Scientist: The target is a kinase from Pseudomonadota, possibly just one domain: MLMVLGGLPGTGKTTIARELAARFPCAYLRIDTIEQALIRSAALEEVGPAGYAVACELARSNLALGMSVIADCVNPLPVTREAWRAVAASTSSGLLELEIVCSDPVEHRRRVESRKADISGHVPPTWEAVARHEYEAWTTSRLVIDSAVVSASEAATLILDRPRSQAAGE
The starting design is a 65-residue minibinder: SVDFFDDLSDSDRKVFKELFKKHFGDKELEDIDDSDFYASLSDSEYRRVMGIIISLFFKYYKRRR

Folding the sequences together gives this model.
């Protein structure tokens, strides 16, 4: 199973992803971590899409071994969403596409502005950077989780207890 | 899906079309799910297709600048 947790910075996707990862054996792939490692070790000013390229290769390898994968990324574009779909399909793996949102804009801004770095060398974005972040509206099925309404623990329970009757990942 | 396909170069689009014909022959595009297409690819074919997808993301990234 590949679970892709998308959403803007400050929506709580990393907190939810960690809660999920604590509940079952999986590979947890956070693109921010991969990108910071590339910047730090290669002295790059920017990595472009290299974080997604690395994460997709690691996800495919783990899925092929029968390991579930959680991907933690913004997932902002049709092309990034297609990359994850190709990974899951190429390994005959189930796919769950999630969009983590925070429907309370005051709370979302507060979370972004009060956030502390949890990756060495990573500077969390300003609210202005989040507000102008490239993020195309979804035109395809996904599971929407509103972190203004549910806690990370409740979100993880909702995700894991979800019936597999929907065709969103196929 | 179809929406990123229109942004591909002619040569990259030809790669997708050739692989589709190789694995599904004269079947219509609407008769084959995107997931079945990706599942049909050999490891080397998958790497080629994924390279095209990631390169398109490079184009979106550069367009922001």
């Amino acid at each position: 199973m590949l679970m892709v947790l998308g959403g803007l910075p400050g929506t709580g996707k990393t907190t939810i992803a960690r809660e999920l990862a604590a509940r079952f054996p999986c590979a947890y792939l956070r693109i921010d971590t991969i990108e910071q490692a590339l910047i730090r070790s290669a002295a790059l000013e920017e990595v472009g899409p290299a974080g997604y390229a690395v994460a997709c290769e690691l996800a495919r390898s783990n899925l092929a071994l029968g390991m579930s994968v959680i991907a933690d990324c913004v997932n902002p574009l049709p092309v990034t969403r297609e990359a994850w779909r190709a990974v899951a399909a190429s390994t005959s793996s189930g796919l769950l596409e999630l969009e983590i949102v925070c429907s309370d804009p005051v709370e979302h801004r507060r979370r972004v502005e009060s956030r502390k770095a949890d990756i060495s060398g990573h500077v969390p974005p300003t609210w202005e950077a989040v507000a102008r972040h490239e993020y195309e509206a979804w035109t395809t099925s996904r599971l929407v989780i509103d972190s203004a309404v549910v806690s990370a623990s409740e979100a993880a329970t909702l995700i894991l207890d979800r019936p597999r009757s929907q065709a969103a990942g196929e | 899906s179809v929406d990123f396909f229109d942004d591909l170069s002619d040569s990259d689009r030809k790669v997708f079309k050739e692989l589709f014909k190789k694995h599904f022959g004269d079947k219509e595009l609407e008769d084959i799910d995107d997931s079945d297409f990706y599942a049909s690819l050999s490891d080397s074919e998958y790497r080629r297709v994924m390279g095209i997808i990631i390169s398109l993301f490079f184009k979106y990234y550069k367009r922001r600048r």
Where do they meet?

Colleague: Mainly along the binder's third helix, which covers target Pro49, Tyr52, Ala53, Leu77, Val79, Ala83 and Ala86. Charged target residues, including Glu46, Glu57, Arg60, Glu82 and Glu134, border that nonpolar patch. Every structure and outcome here is predicted rather than measured.

Scientist: Is binding better after the binder substitution Arg64→Glu?

Colleague: Not better; it is predicted to stay similar. Both side chains touch target Glu134 from the end of helix 3, and the like charges appear to cost little.

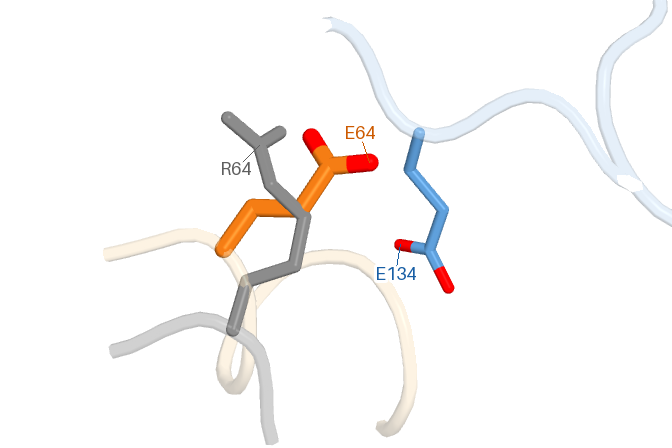
Arg64→Glu beside target Glu134, with the old side chain gray, the new orange and the target blue. These views use one predicted model apiece and draw its polar contacts as dashes; only those that persist from model to model count as bonds in the text.

Scientist: Could Ile54→Phe weaken the interaction?

Colleague: Unlikely; it is predicted to strengthen it. In helix 3, isoleucine touches target Pro49 and Ala53, while phenylalanine also reaches Tyr52, Cys56 and Ala83, probably filling this nonpolar space better. This mutant becomes the parent for subsequent substitutions.

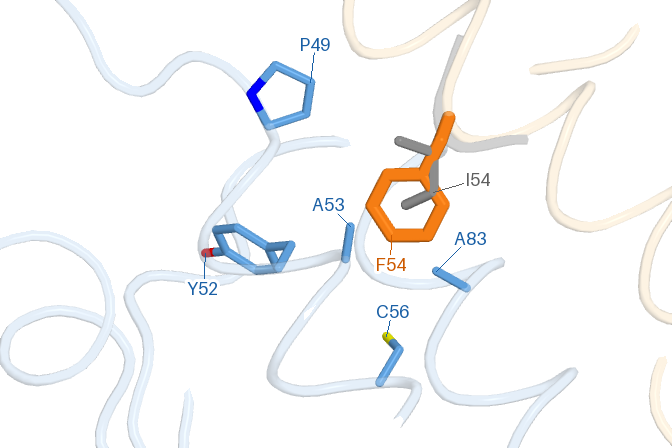
Ile54→Phe with target Pro49, Tyr52, Ala53, Cys56 and Ala83.

Scientist: Does Phe4→Lys leave binding unchanged?

Colleague: No, predicted binding goes up, and the substitution stays. Lysine, in the opening loop, gives up phenylalanine's contacts with target Val79 and Glu82. However, binder Phe5 now rests on target Pro78 and Val79, and binder Val2 gains a backbone hydrogen bond to target Glu82. The loop may settle more favorably.

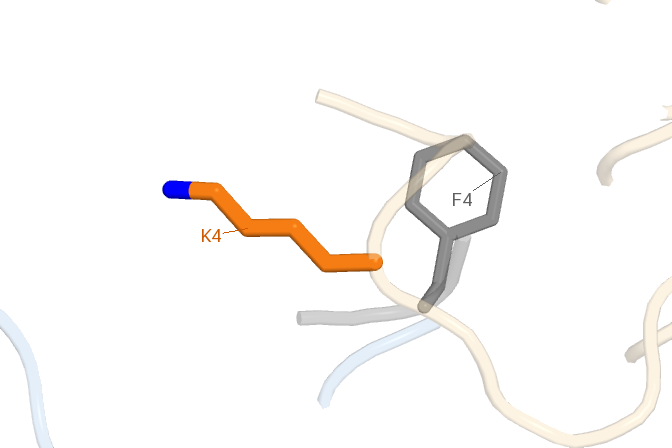
Phe4→Lys, with the old binder laid onto the new pose.

Scientist: Does binding survive Asp3→Glu/Phe58→Tyr/Tyr61→Trp/Arg64→Asn intact?

Colleague: Yes, and it is predicted to improve, making this the parent. Tryptophan covers target Glu46, Gly48 and Pro49 as tyrosine does, without the hydrogen bond to Glu46. Binder position 58 stays on target Pro49, position 64 now only grazes target Glu134, and position 3 remains free. No single substitution can take the credit.

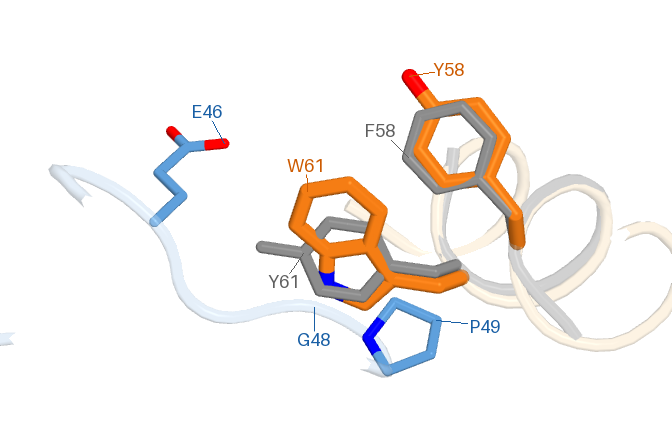
Tyr61→Trp/Phe58→Tyr with target Glu46, Gly48 and Pro49.

Scientist: Would the Phe16→Met mutant be preferred over the parent?

Colleague: No; neither is expected to bind better, so the parent stays. This helix 1 position has no lasting target contact either way. Binder Val2 loses its hydrogen bond without apparent cost.

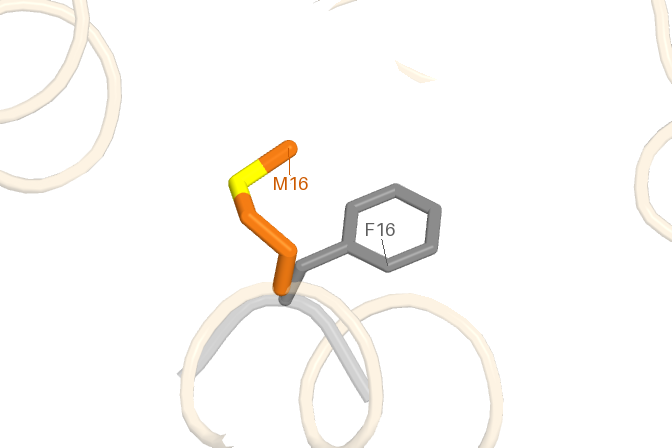
Phe16→Met, with no target residue close enough to draw.

Scientist: Is binding better after Ser1→Leu/Tyr38→Ala/Ile53→Met/Tyr58→Ile?

Colleague: No, it is predicted to be far worse. In helix 2, binder Tyr38 hydrogen-bonds to target Glu82 and lies against Glu82, Ala86 and Ala89; alanine keeps only Ala86. Binder Leu1 and Met53 gain packing against target Glu82, and binder Ile58 stays on target Pro49, but binder Phe54 leaves that proline and Val2 loses its bond. Removing the Tyr38 side chain is a plausible cause, though not isolated.

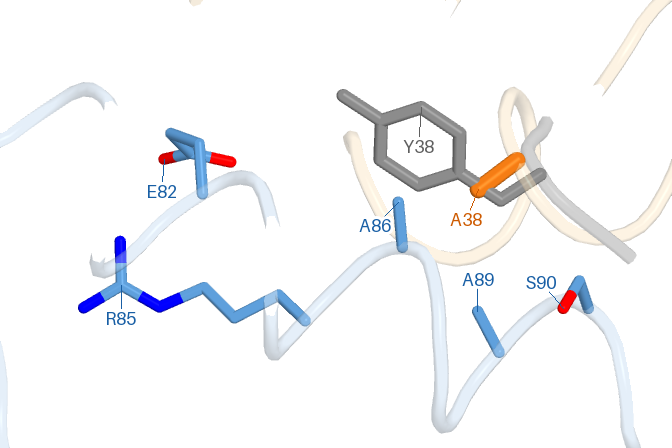
Tyr38→Ala with target Glu82, Arg85, Ala86, Ala89 and Ser90.

Scientist: Could Phe54→Met weaken the interaction?

Colleague: Unlikely; it is expected to stay similar. Methionine keeps target Tyr52 and Ala53 but loses Pro49, Cys56 and Ala83. Elsewhere some packing goes, while binder Tyr60 reaches target Val79 and binder Asn64 hydrogen-bonds to target Glu134, perhaps compensating. The parent keeps phenylalanine.

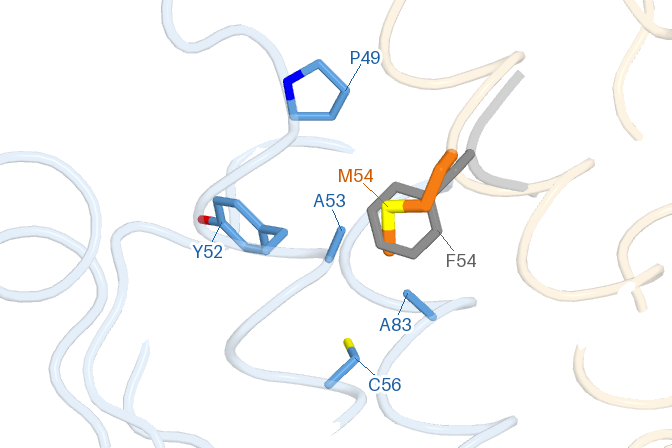
Phe54→Met with target Pro49, Tyr52, Ala53, Cys56 and Ala83.

Scientist: Does Val2→Leu leave binding unchanged?

Colleague: Yes, essentially, in the prediction. The loop's backbone hydrogen bond to target Glu82 gives way to a glancing contact, again suggesting that the bond is dispensable.

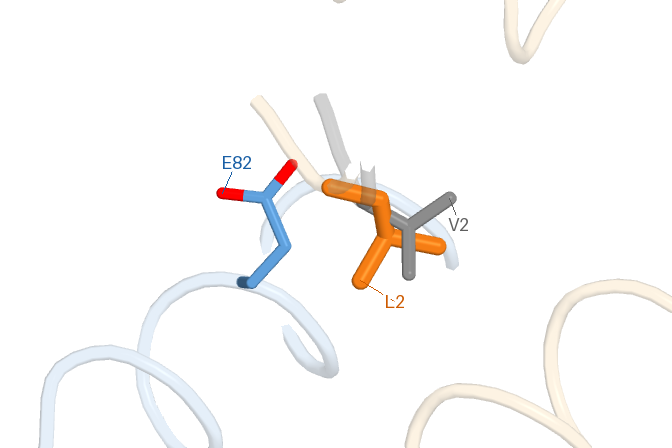
Val2→Leu beside target Glu82.

Scientist: Does binding survive Ala39→Tyr intact?

Colleague: No, predicted binding weakens. This helix 2 alanine skims target Ala89 and Ser90, whereas tyrosine lies against Ser92. The contacts don't explain the loss, though a bulky ring may fit this edge poorly.

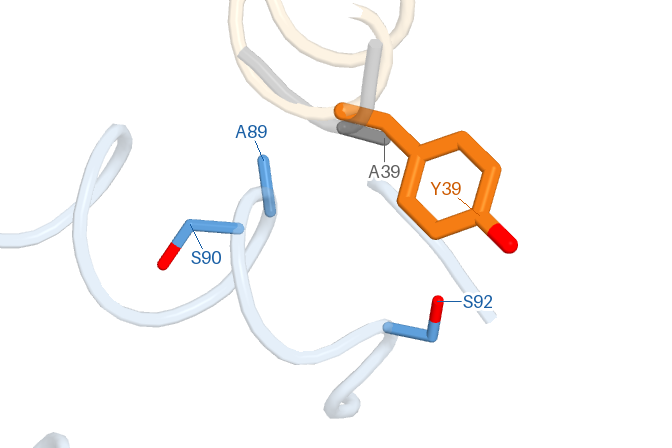
Ala39→Tyr with target Ala89, Ser90 and Ser92.

Scientist: Would Tyr46→Asp be preferred over the parent?

Colleague: No, the parent is predicted to bind far better. Its helix 3 tyrosine rests against target Arg60, Ala86 and Ser90, while the mutant cannot be placed reliably. Aspartate might seem a good partner for arginine, but a short, charged group probably cannot replace the ring's broad packing surface.

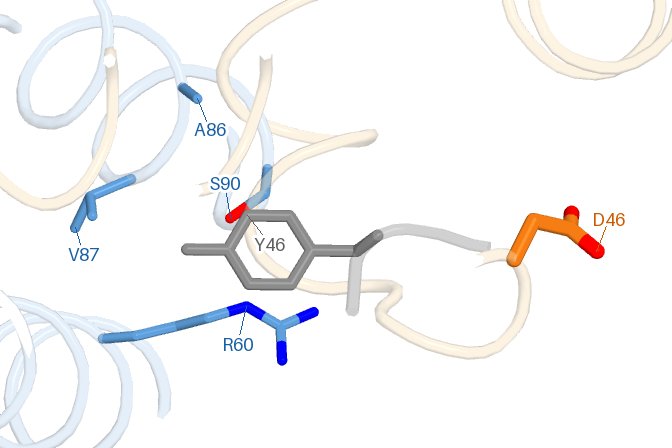
Tyr46→Asp laid onto the parent's pose, with target Arg60, Ala86, Val87 and Ser90.

Scientist: Is binding better after Arg65→Lys?

Colleague: Not better; computed binding is about the same. Either positive side chain at the binder's tail forms a salt bridge with target Glu46.

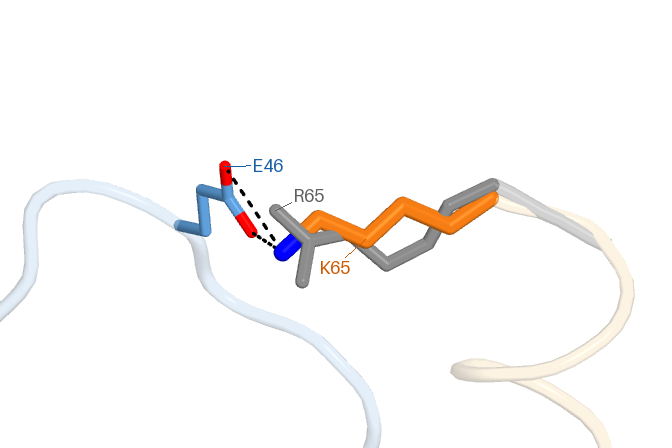
Arg65→Lys beside target Glu46.

Scientist: Could Ile53→Asn weaken the interaction?

Colleague: Yes, it is predicted to. This helix 3 position trades packing against target Ala83 for a hydrogen bond to the backbone of target Val79, with mixed gains and losses elsewhere. That bond may not repay the cost of taking a polar amide out of water.

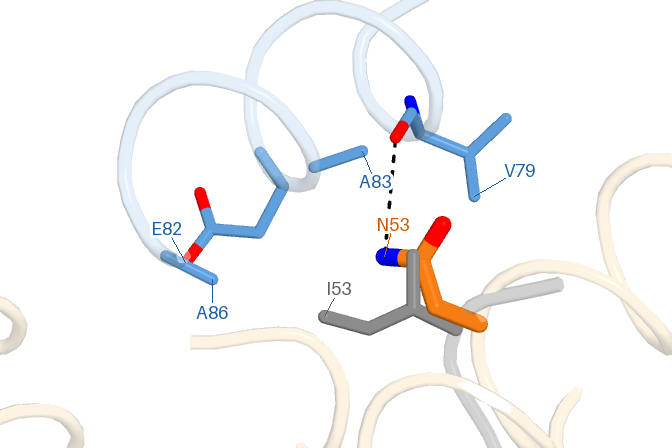
Ile53→Asn with target Val79, Glu82, Ala83 and Ala86.

Scientist: Does Ala39→Gln/Tyr46→His/Leu56→Arg/Tyr60→Phe leave binding unchanged?

Colleague: No, modelled binding goes down. Histidine keeps target Arg60 and Ser90 but loses Ala86, and phenylalanine lacks the hydroxyl that bonds to target Glu134. Glutamine gains a hydrogen bond to target Ser92, and arginine sits more closely against target Val79. Positions 39 and 46 are suspects, given their single mutants, but the effects cannot be separated.

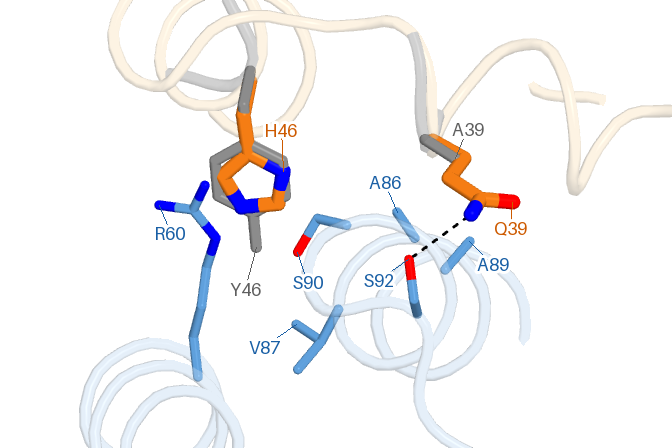
Tyr46→His/Ala39→Gln with target Arg60, Ala86, Ala89, Ser90 and Ser92.

Scientist: Does binding survive Tyr38→Phe/Arg47→Lys/Tyr58→Leu/Trp61→Phe intact?

Colleague: No, it is predicted to weaken greatly. Without its hydroxyl, the ring at 38 leaves target Glu82 and Ala89, lying against Arg85 and Ala86. Lysine drops arginine's salt bridge to target Glu57, the smaller ring at 61 loses target Glu46, and leucine stays on target Pro49. Suspicion again falls on binder position 38, without proof.

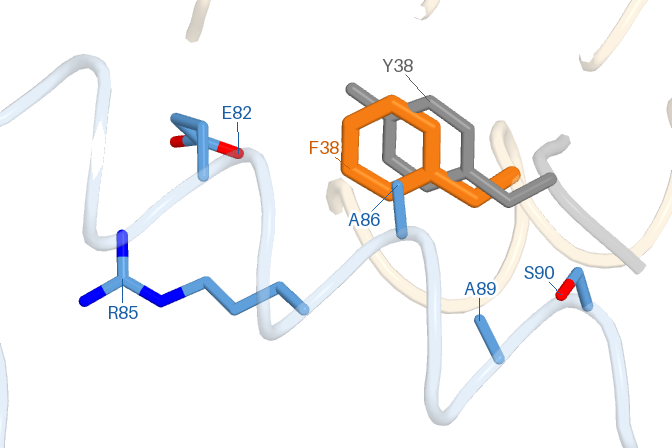
Tyr38→Phe with target Glu82, Arg85, Ala86, Ala89 and Ser90.

Scientist: Would Arg47→Met be preferred over the parent?

Colleague: No; neither is predicted to bind better. Methionine, in helix 3, touches target Glu57 without a salt bridge, but also removes a positive charge near target Arg60. Those effects may cancel.

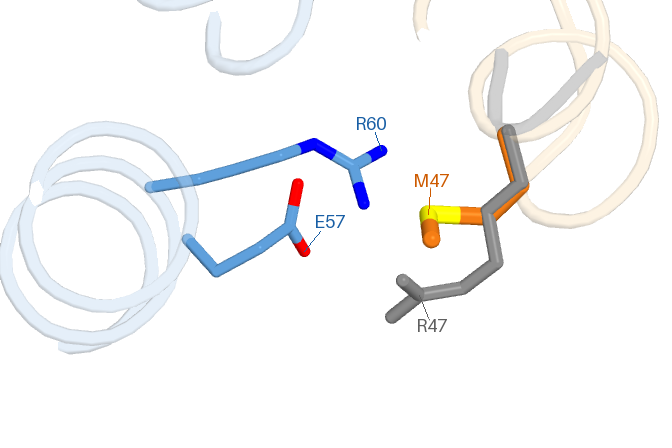
Arg47→Met with target Glu57 and Arg60.

Scientist: Is binding better after Phe5→Tyr?

Colleague: No, the prediction is worse. The loop's ring stays on target Pro78 and Val79 and now hydrogen-bonds to their backbone, but it leaves target Glu82, and binder Val2 loses its bond. Accommodating the hydroxyl may cost more than the new bonds return.

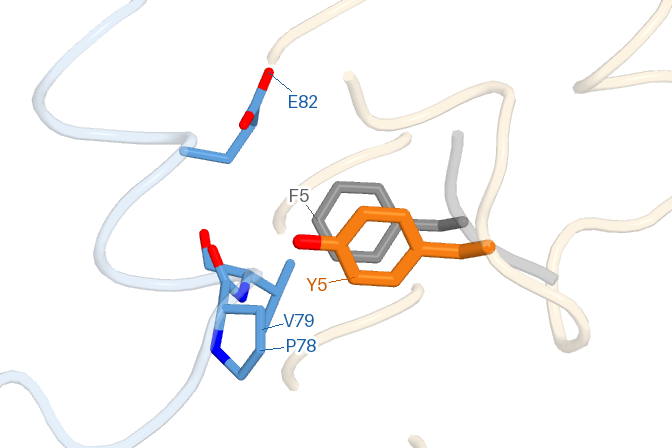
Phe5→Tyr with target Pro78, Val79 and Glu82.

Scientist: Could Ser1→Gly/Arg47→Asn/Ile53→Leu/Tyr60→Gln weaken the interaction?

Colleague: Unlikely; predicted binding stays similar. Asparagine loses the salt bridge to target Glu57, while leucine extends the packing from target Ala83 to Val79 and Glu82. Glutamine keeps target Leu77 and the hydrogen bond to Glu134, adding one to Glu136. Glycine, like serine, only brushes target Glu82. Gains may offset losses, and the parent stays.

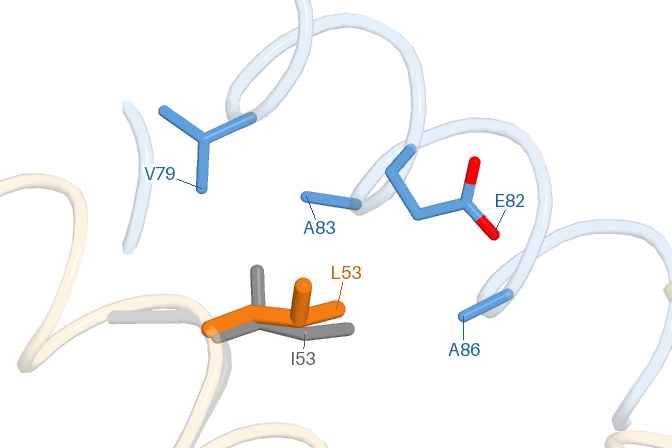
Ile53→Leu with target Val79, Glu82, Ala83 and Ala86.

Scientist: Which design is best overall?

Colleague: The one carrying Asp3→Glu/Phe4→Lys/Ile54→Phe/Phe58→Tyr/Tyr61→Trp/Arg64→Asn. It is predicted to bind far better than the start, with a confidently modelled interface: SVEKFDDLSDSDRKVFKELFKKHFGDKELEDIDDSDFYASLSDSEYRRVMGIIFSLFYKYWKRNR

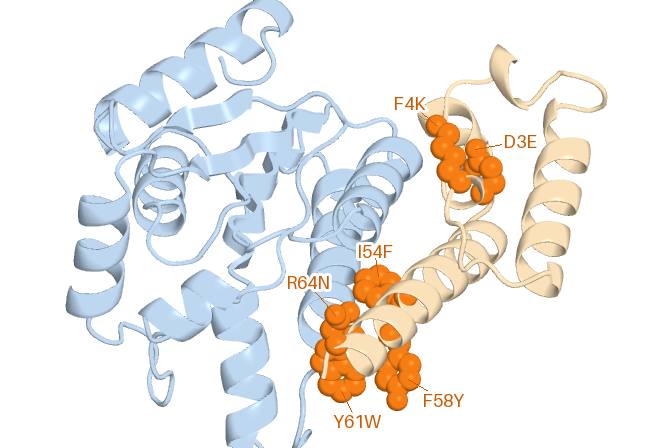
The final complex, with the target pale blue, the binder pale orange and side chains that differ from the start as orange spheres.

Scientist: What does this target want from a binder?

Colleague: The predictions favor a largely nonpolar face on helix 3. That means tyrosine at 46 against target Arg60 and Ala86, a hydrophobic side chain at 53 over target Ala83, and phenylalanine or methionine at 54 against target Tyr52 and Ala53. Binder Phe57 and Trp61 extend this face, though their individual contributions are untested. Alongside it, the predictions favor binder Phe5 on target Pro78 and Val79, lysine over phenylalanine at 4, and probably binder Tyr38 bonded to target Glu82.

Binder positions 2, 47, 64 and 65 appear more tolerant. The changes to avoid are aspartate at 46, asparagine at 53, tyrosine at 5 or 39, and probably replacing Tyr38. Here, extra hydrogen bonds do not reliably make up for disturbed packing in predicted binding.